Student: Which surface of CyaY, an iron-sulfur cluster assembly protein from Rhodospirillales, does this nanobody cover?
Target: MSLDESEFIKLAAQTLEKYLTAIEAVEPDDADADLQDGVLTIEFDDGRIFIVNRHVPLRQIWLSSPVSGAGHFDYQAGKWIAARDGRDLAVTLSAELSDLLNADVRLG
Starting binder: QVQLQESGGGLVQPGGSLRLSCAASGTDIRKKNLGWYRQAPGKERELVASILVSDMTYYAESVEGRFTISRDNVKNTLYLQMNSLKPEDTAMYYCRDEFSESWGQGTQVTVSS

Here is the predicted structure of the unmutated complex.
């Protein structure tokens, strides 16, 4: 059973705000994070950009990662899970950002 | 208020092509998730294609390979290129950004056999 639109928008917003807060708490020297209108952008000084975006019609969060490429995540039991391979969005981003920032980034 | 104006619909034979346009004002389409929807008589409105700020795209299975969504940031316009049109594509077509709570008048596409 899919989420209704307003429930999805709220959950996605909460997720992206939580991610923004966690990233900012790291105080990264070489990246800036910004969240506007359901789009979380993490831009590194070298020009690499993560974009975490909501897709309201499909009730998904979509990831564009310079490390792992595109991902489409459904909300399942409190987590955002990729339909293609079962990976967890928070775990994926935590690992990729921790590697790039040389810091312990915990999003989930 | 974002205003989106659909155009480019018409009557076409099966196998033909049309390009729909969605001219935007009051917003920068580079910063919006956008989509094309359609509604055939007696049916619910359905998502046809979408393009996100990241440039990632989605297509409904029924149109994949035949339709292409794109945007022109200079003209601030969203497009839907529709190729290999079928009678089943007959519908009123609408463009919408993620935050709009209203629908425009749409543009009619009619594919007659």
């Amino acid at each position: 059973m899919s989420l209704d639109e307003s429930e999805f928008i709220k959950l996605a917003a909460q997720t992206l705000e939580k991610y923004l807060t966690a990233i900012e708490a790291v105080e990264p020297d070489d990246a800036d994070a910004d969240l506007q209108d359901g789009v979380l952008t993490i831009e590194f000084d070298d020009g690499r950009i993560f974009i975490v975006n909501r897709h309201v019609p499909l009730r998904q969060i979509w990831l564009s990662s310079p490390v792992s490429g595109a991902g489409h995540f459904d909300y399942q039991a409190g987590k955002w899970i990729a339909a293609r391979d079962g990976r967890d969005l928070a775990v994926t981003l935590s690992a990729e950002l921790s590697d790039l920032l040389n810091a312990d980034v915990r999003l989930g | 208020q974002v205003q989106l104006q659909e155009s480019g619909g018409g009557l076409v034979q099966p196998g033909g092509s049309l390009r729909l346009s969605c001219a935007a004002s009051g917003t920068d389409i580079r910063k919006k998730n956008l989509g094309w929807y359609r509604q055939a008589p007696g049916k619910e409105r359905e998502l046809v294609a979408s393009i996100l700020v990241s440039d990632m795209t989605y297509y409904a299975e029924s149109v994949e390979g035949r339709f292409t969504i794109s945007r022109d940031n200079v003209k601030n316009t969203l497009y839907l290129q529709m190729n290999s049109l079928k009678p089943e594509d007959t519908a009123m077509y609408y463009c919408r950004d993620e935050f709009s709570e209203s629908w425009g008048q749409g543009t009619q596409v009619t594919v007659s056999s």

Tutor: Mostly exposed strands, including N53, R54, H55 and W62, with neighboring helix and loop residues. Numbering runs sequentially along each chain, without an antibody scheme. Every structure and binding verdict here is computed, not measured. Each round builds on the baseline, the best design so far.

Student: The first swap is M56→I in the binder's CDR2, where methionine touches target W62, L63, S64, A70 and H72. Is this a better binder?

Tutor: No, it is predicted to be poorer, with no reliable placement. Shorter, branched isoleucine probably cannot follow that surface as flexible methionine does.

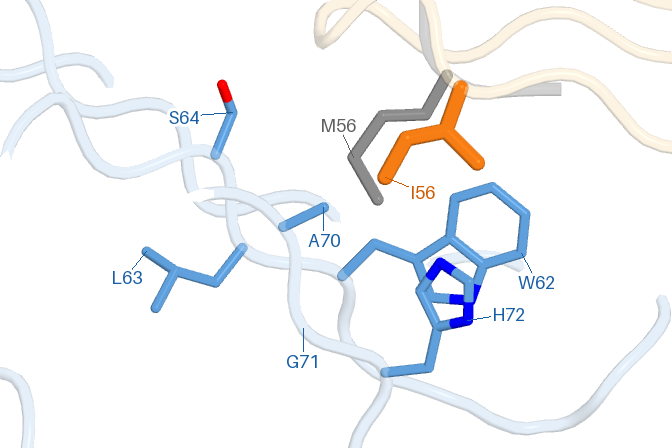
M56→I near target W62 and A70, with the old side chain gray, the new orange and target residues blue. These views use one predicted model apiece and draw its polar contacts as dashes; the discussion ignores those that don't recur across predictions.

Student: Next come S54→P, E98→D and F99→L together. Binder S54 touches target I51; in CDR3, E98 salt-bridges R54 and touches V56, while F99 meets D37 and R54. An improvement?

Tutor: Yes, a predicted improvement, and all three enter the baseline. P54 and D98 keep those partners, while L99 retains only R54. Binder V53 gains a backbone hydrogen bond to target N53, and binder R96 a salt bridge to E5, though M56 loses A70 and H72. No single swap can claim the credit.

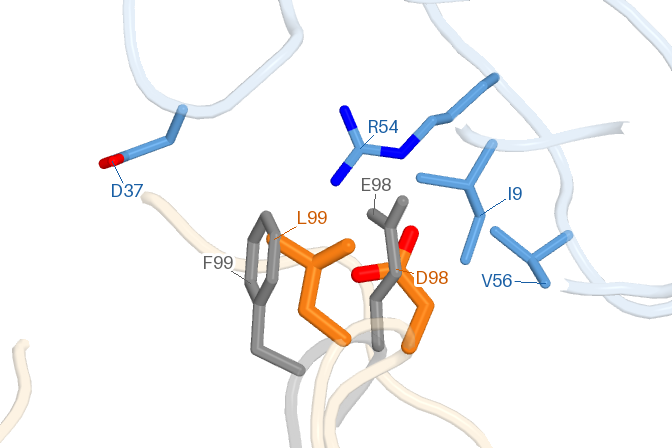
E98→D and F99→L beside target D37, R54 and V56.

Student: Does K32→Y lose affinity? That CDR1 lysine now only grazes target D37.

Tutor: Yes, predicted affinity falls. Tyrosine finds no lasting partner. Even a loosely placed positive charge may help near acidic D37.

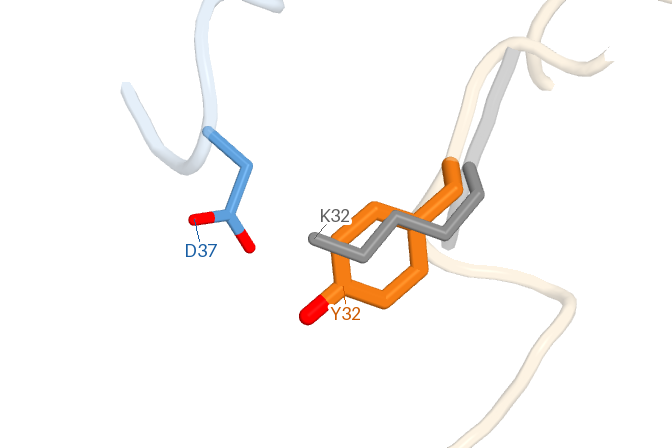
K32→Y near target D37.

Student: Binder L52 rests against target H55 and W62. Does L52→E make a better binder?

Tutor: No, a far poorer one in the prediction, which cannot place it convincingly. Burying a carboxylate against those rings is probably costly.

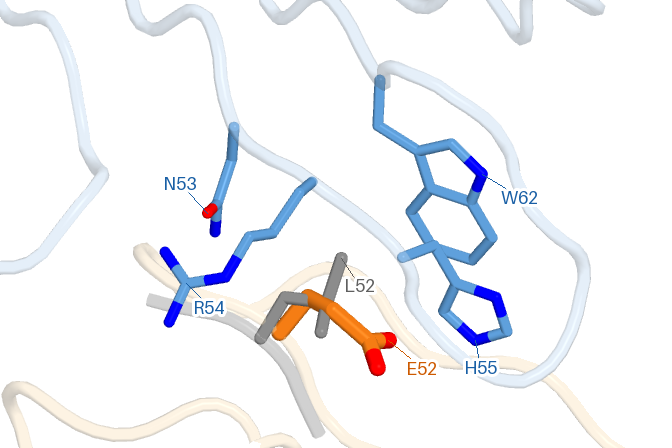
L52→E beside target H55 and W62.

Student: Binder N33 hydrogen-bonds to target N53 and the backbone of R54. Is N33→D an improvement?

Tutor: No, a large predicted regression, leaving the binding position uncertain. Aspartate lacks the amide's hydrogen-bond donor and adds a charge that may be hard to accommodate.

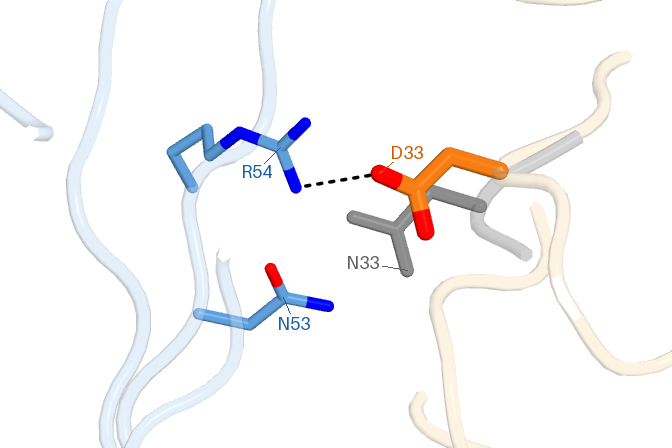
N33→D beside target N53 and R54.

Student: Does D98→V cost affinity? The binder's aspartate pairs with target R54 and touches V56.

Tutor: Yes, a great deal of predicted affinity, and no trustworthy complex emerges. Valine could suit V56 but cannot form the salt bridge, which likely explains the loss.

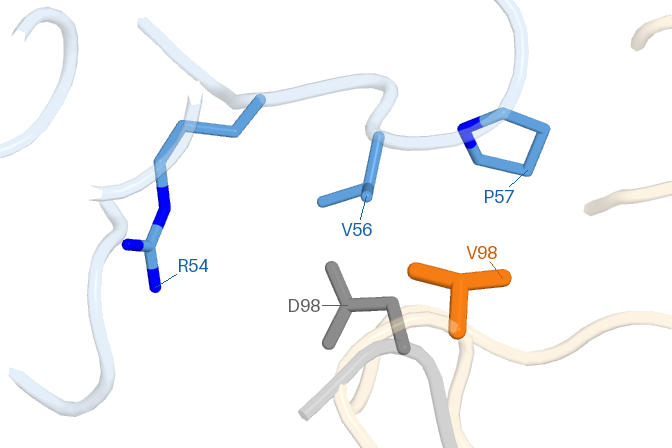
D98→V near target R54 and V56.

Student: And D98→K, replacing that same partner of R54? A better binder?

Tutor: No, it is modelled as far poorer, again without a dependable fit. Lysine would put a positive charge beside the target's arginine, presumably turning attraction into repulsion.

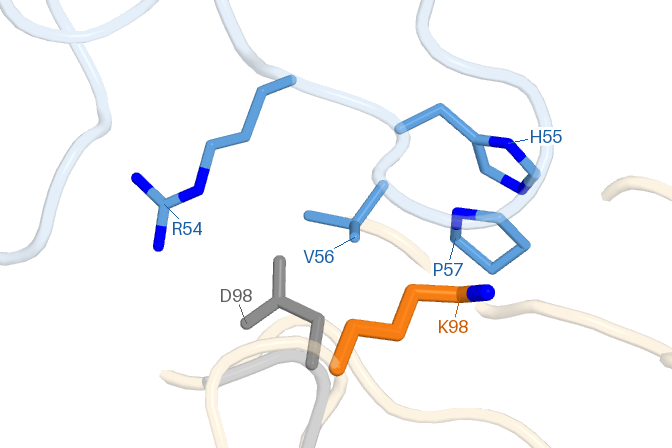
D98→K laid onto the baseline's pose, near target R54 and V56.

Student: Binder S50 hydrogen-bonds to target H55. Does S50→R improve binding?

Tutor: No, predicted binding regresses sharply, with no clear docking position. Arginine is probably too large for the space serine occupies.

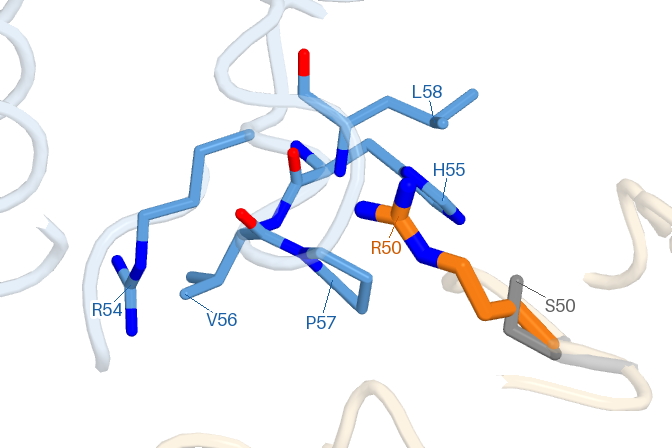
S50→R laid onto the baseline's pose, near target H55 and P57.

Student: Does L52→G, at the binder leucine against H55 and W62, lose affinity?

Tutor: Yes, the expected loss is large, and the placement is unreliable. Glycine adds no charge, so this suggests the nonpolar bulk itself matters.

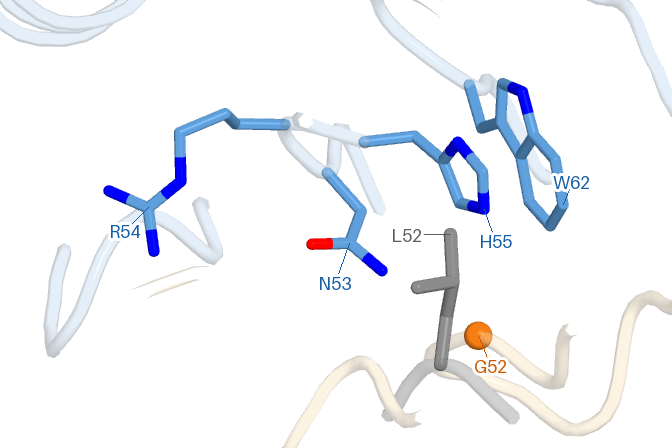
L52→G beside target H55 and W62.

Student: Now S50→Q, T57→V and L99→F. Binder S50 bonds to target H55, T57 brushes W62, and L99 touches R54. Is the combination a better binder?

Tutor: No, it is predicted to be far poorer, with no credible arrangement. Crowding at position 50 would echo the arginine result, but the three effects cannot be separated.

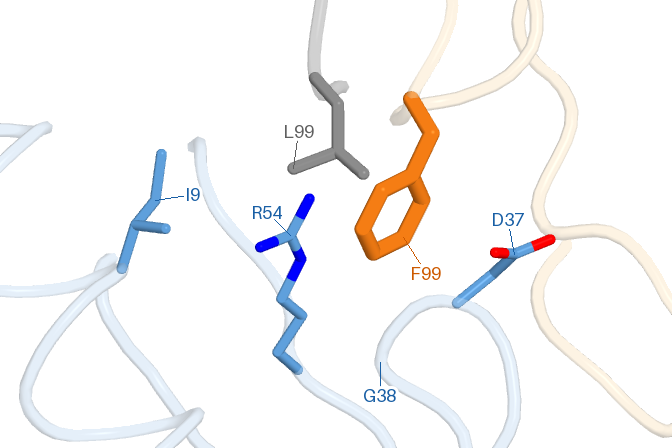
L99→F near target I9, D37 and R54.

Student: Is L99→A an improvement, trimming the binder side chain that touches R54?

Tutor: No, predicted binding is neither better nor worse, so leucine stays. Alanine only skims target I9 and R54, suggesting that leucine's contact contributes little.

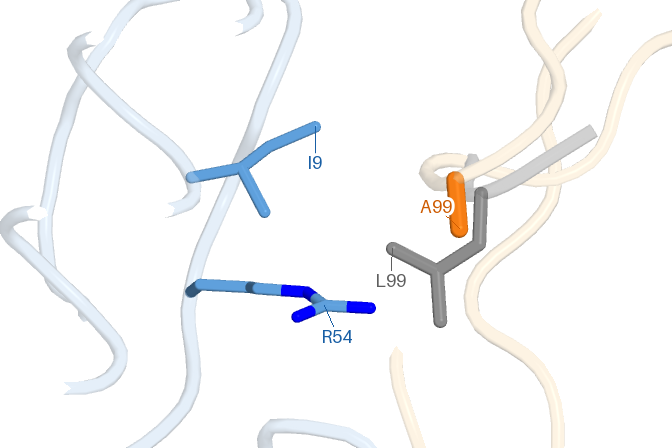
L99→A near target I9 and R54.

Student: Does N33→I lose affinity? It replaces the binder's hydrogen-bond partner for N53 and the R54 backbone.

Tutor: No, predicted affinity is about preserved, and asparagine stays. Isoleucine nestles against target V39 and N53, binder S50 gains close contact with H55, and the R96 bridge to E5 disappears. Nonpolar contact apparently offsets the lost bonds, so aspartate's trouble may be mainly its charge.

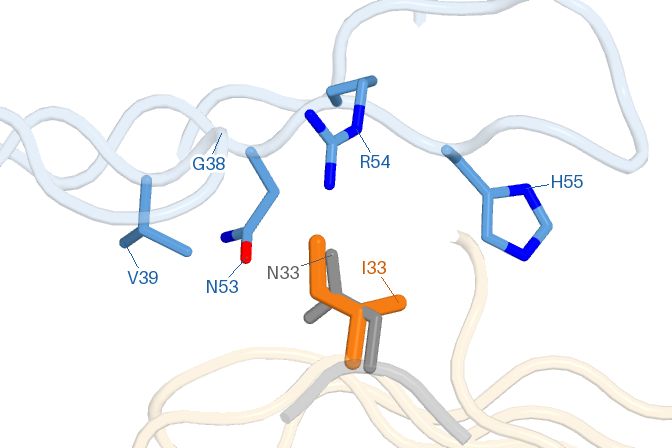
N33→I beside target V39, N53 and R54.

Student: What about L99→I, again at the binder leucine touching R54? Does it bind better?

Tutor: Yes, it is the better binder by prediction and joins the baseline. Isoleucine contacts target I9 instead, and that nonpolar helix residue may suit it better.

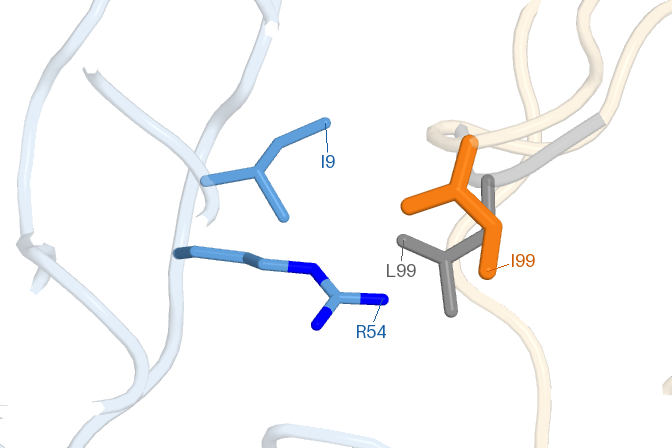
L99→I near target I9 and R54.

Student: In this baseline, binder L52 touches target N53, H55 and W62. Is L52→I an improvement?

Tutor: Yes, a computed improvement, also carried forward. Isoleucine keeps all three partners. Binder P54 gains target S64 and M56 regains A70, although I99 loses I9. The different branching may seat CDR2 better while preserving nonpolar bulk.

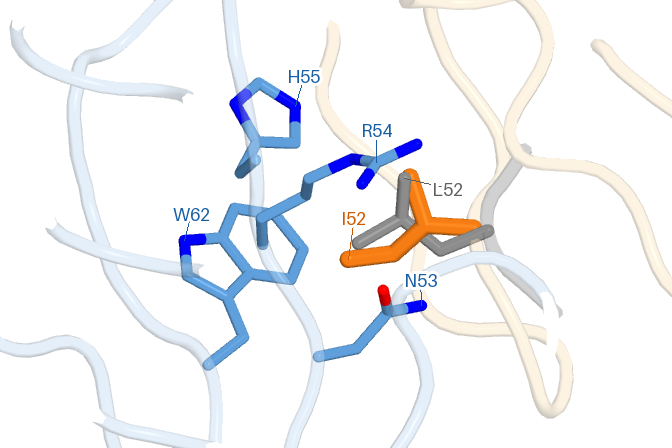
L52→I beside target N53, H55 and W62.

Student: Do K31→S, K32→S and N33→D together lose affinity? Both binder lysines graze target D37, and N33 bonds to N53 and the R54 backbone.

Tutor: Yes, affinity is predicted to drop. S31 touches D37, while S32 has no stable partner. D33 salt-bridges target R54, but binder D98 loses its own bridge there. D98 gains contact with P57 and I99 with R54, P54 loses S64, M56 loses A70, and binder E101 approaches the like-charged target E5. The aspartates may compete for one arginine, though the blame cannot be assigned to one swap.

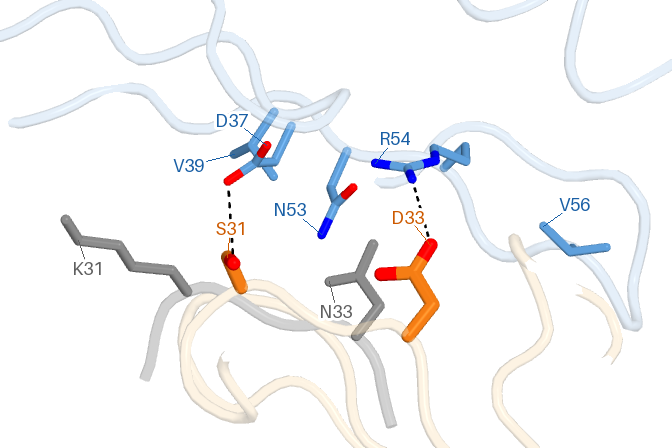
N33→D and K31→S near target D37, N53 and R54.

Student: P54→S restores the binder's starting residue where proline touches target I51 and S64. A better binder?

Tutor: No, a far poorer one, as modelled. Serine still touches I51, but the binder shifts. Its L47 loses target P57, I52 loses H55, and V53 loses the backbone bond to N53. Proline's rigid ring probably holds CDR2 in shape, at least in this baseline.

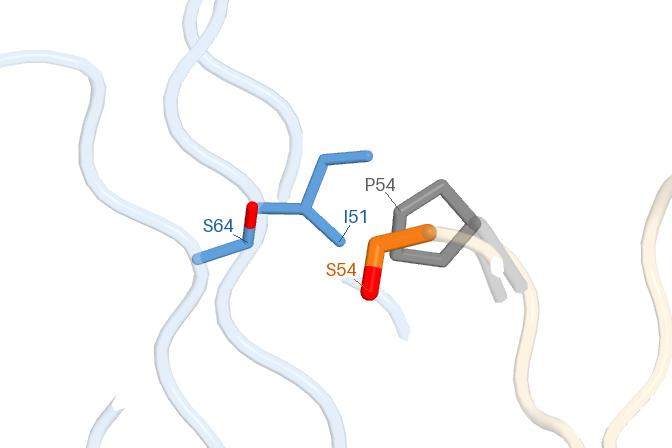
P54→S near target I51 and S64.

Student: Consider I52→P, P54→S and M56→I. Binder I52 touches target N53, H55 and W62; P54 touches I51 and S64; M56 touches W62, L63 and A70. Does binding improve?

Tutor: No, the predicted regression is large, with no convincing bound arrangement. P54→S and M56→I have each fared worse alone, so the effect of proline at 52 remains unknown.

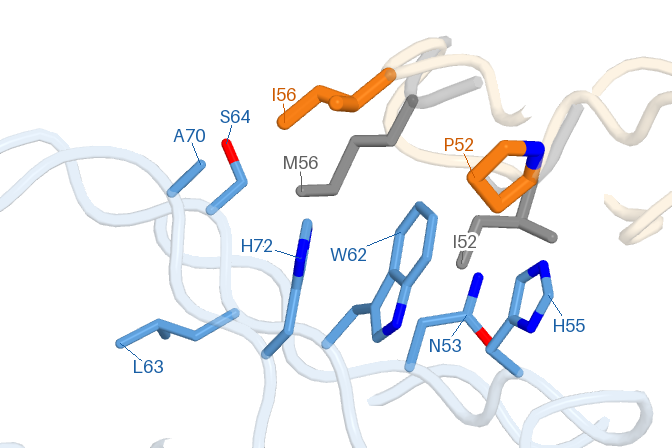
M56→I and I52→P laid onto the baseline's pose, near target H55, W62 and A70.

Student: Which design is best overall?

Tutor: The one carrying L52→I, S54→P, E98→D and F99→I. It is predicted to bind far better than the start, with moderate confidence in its interface.
Final binder: QVQLQESGGGLVQPGGSLRLSCAASGTDIRKKNLGWYRQAPGKERELVASIIVPDMTYYAESVEGRFTISRDNVKNTLYLQMNSLKPEDTAMYYCRDDISESWGQGTQVTVSS

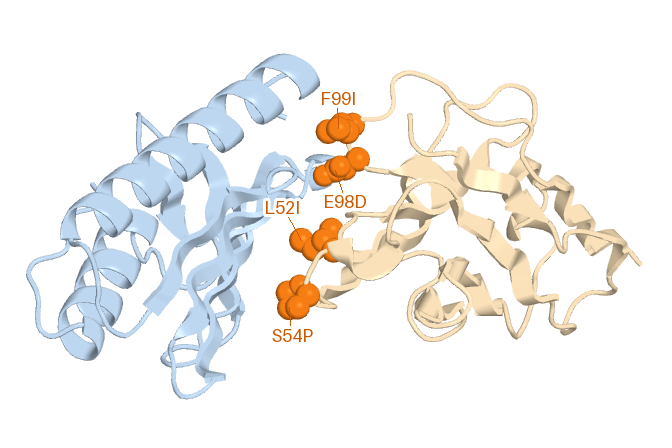
The final complex, with the target pale blue, the binder pale orange and side chains that differ from the start as orange spheres.

Student: So what does this target want from a binder?

Tutor: The predictions favor a shaped, largely nonpolar CDR2 across the target's strands: isoleucine at 52 against H55 and W62, rigid proline at 54 against I51 and S64, and flexible methionine at 56 reaching W62, L63 and A70. Binder L47, V53 and Y58 add contacts, though no swap tests them.

They also favor small serine at 50 for target H55, an acid at 98 for R54, and an uncharged residue at 33, either asparagine or isoleucine. Isoleucine is preferred at 99, although it has no firm contact in the final model. They disfavor bulk at 50, glutamate or glycine at 52, serine at 54, isoleucine at 56, tyrosine at 32, aspartate at 33, and removing or reversing the charge at 98.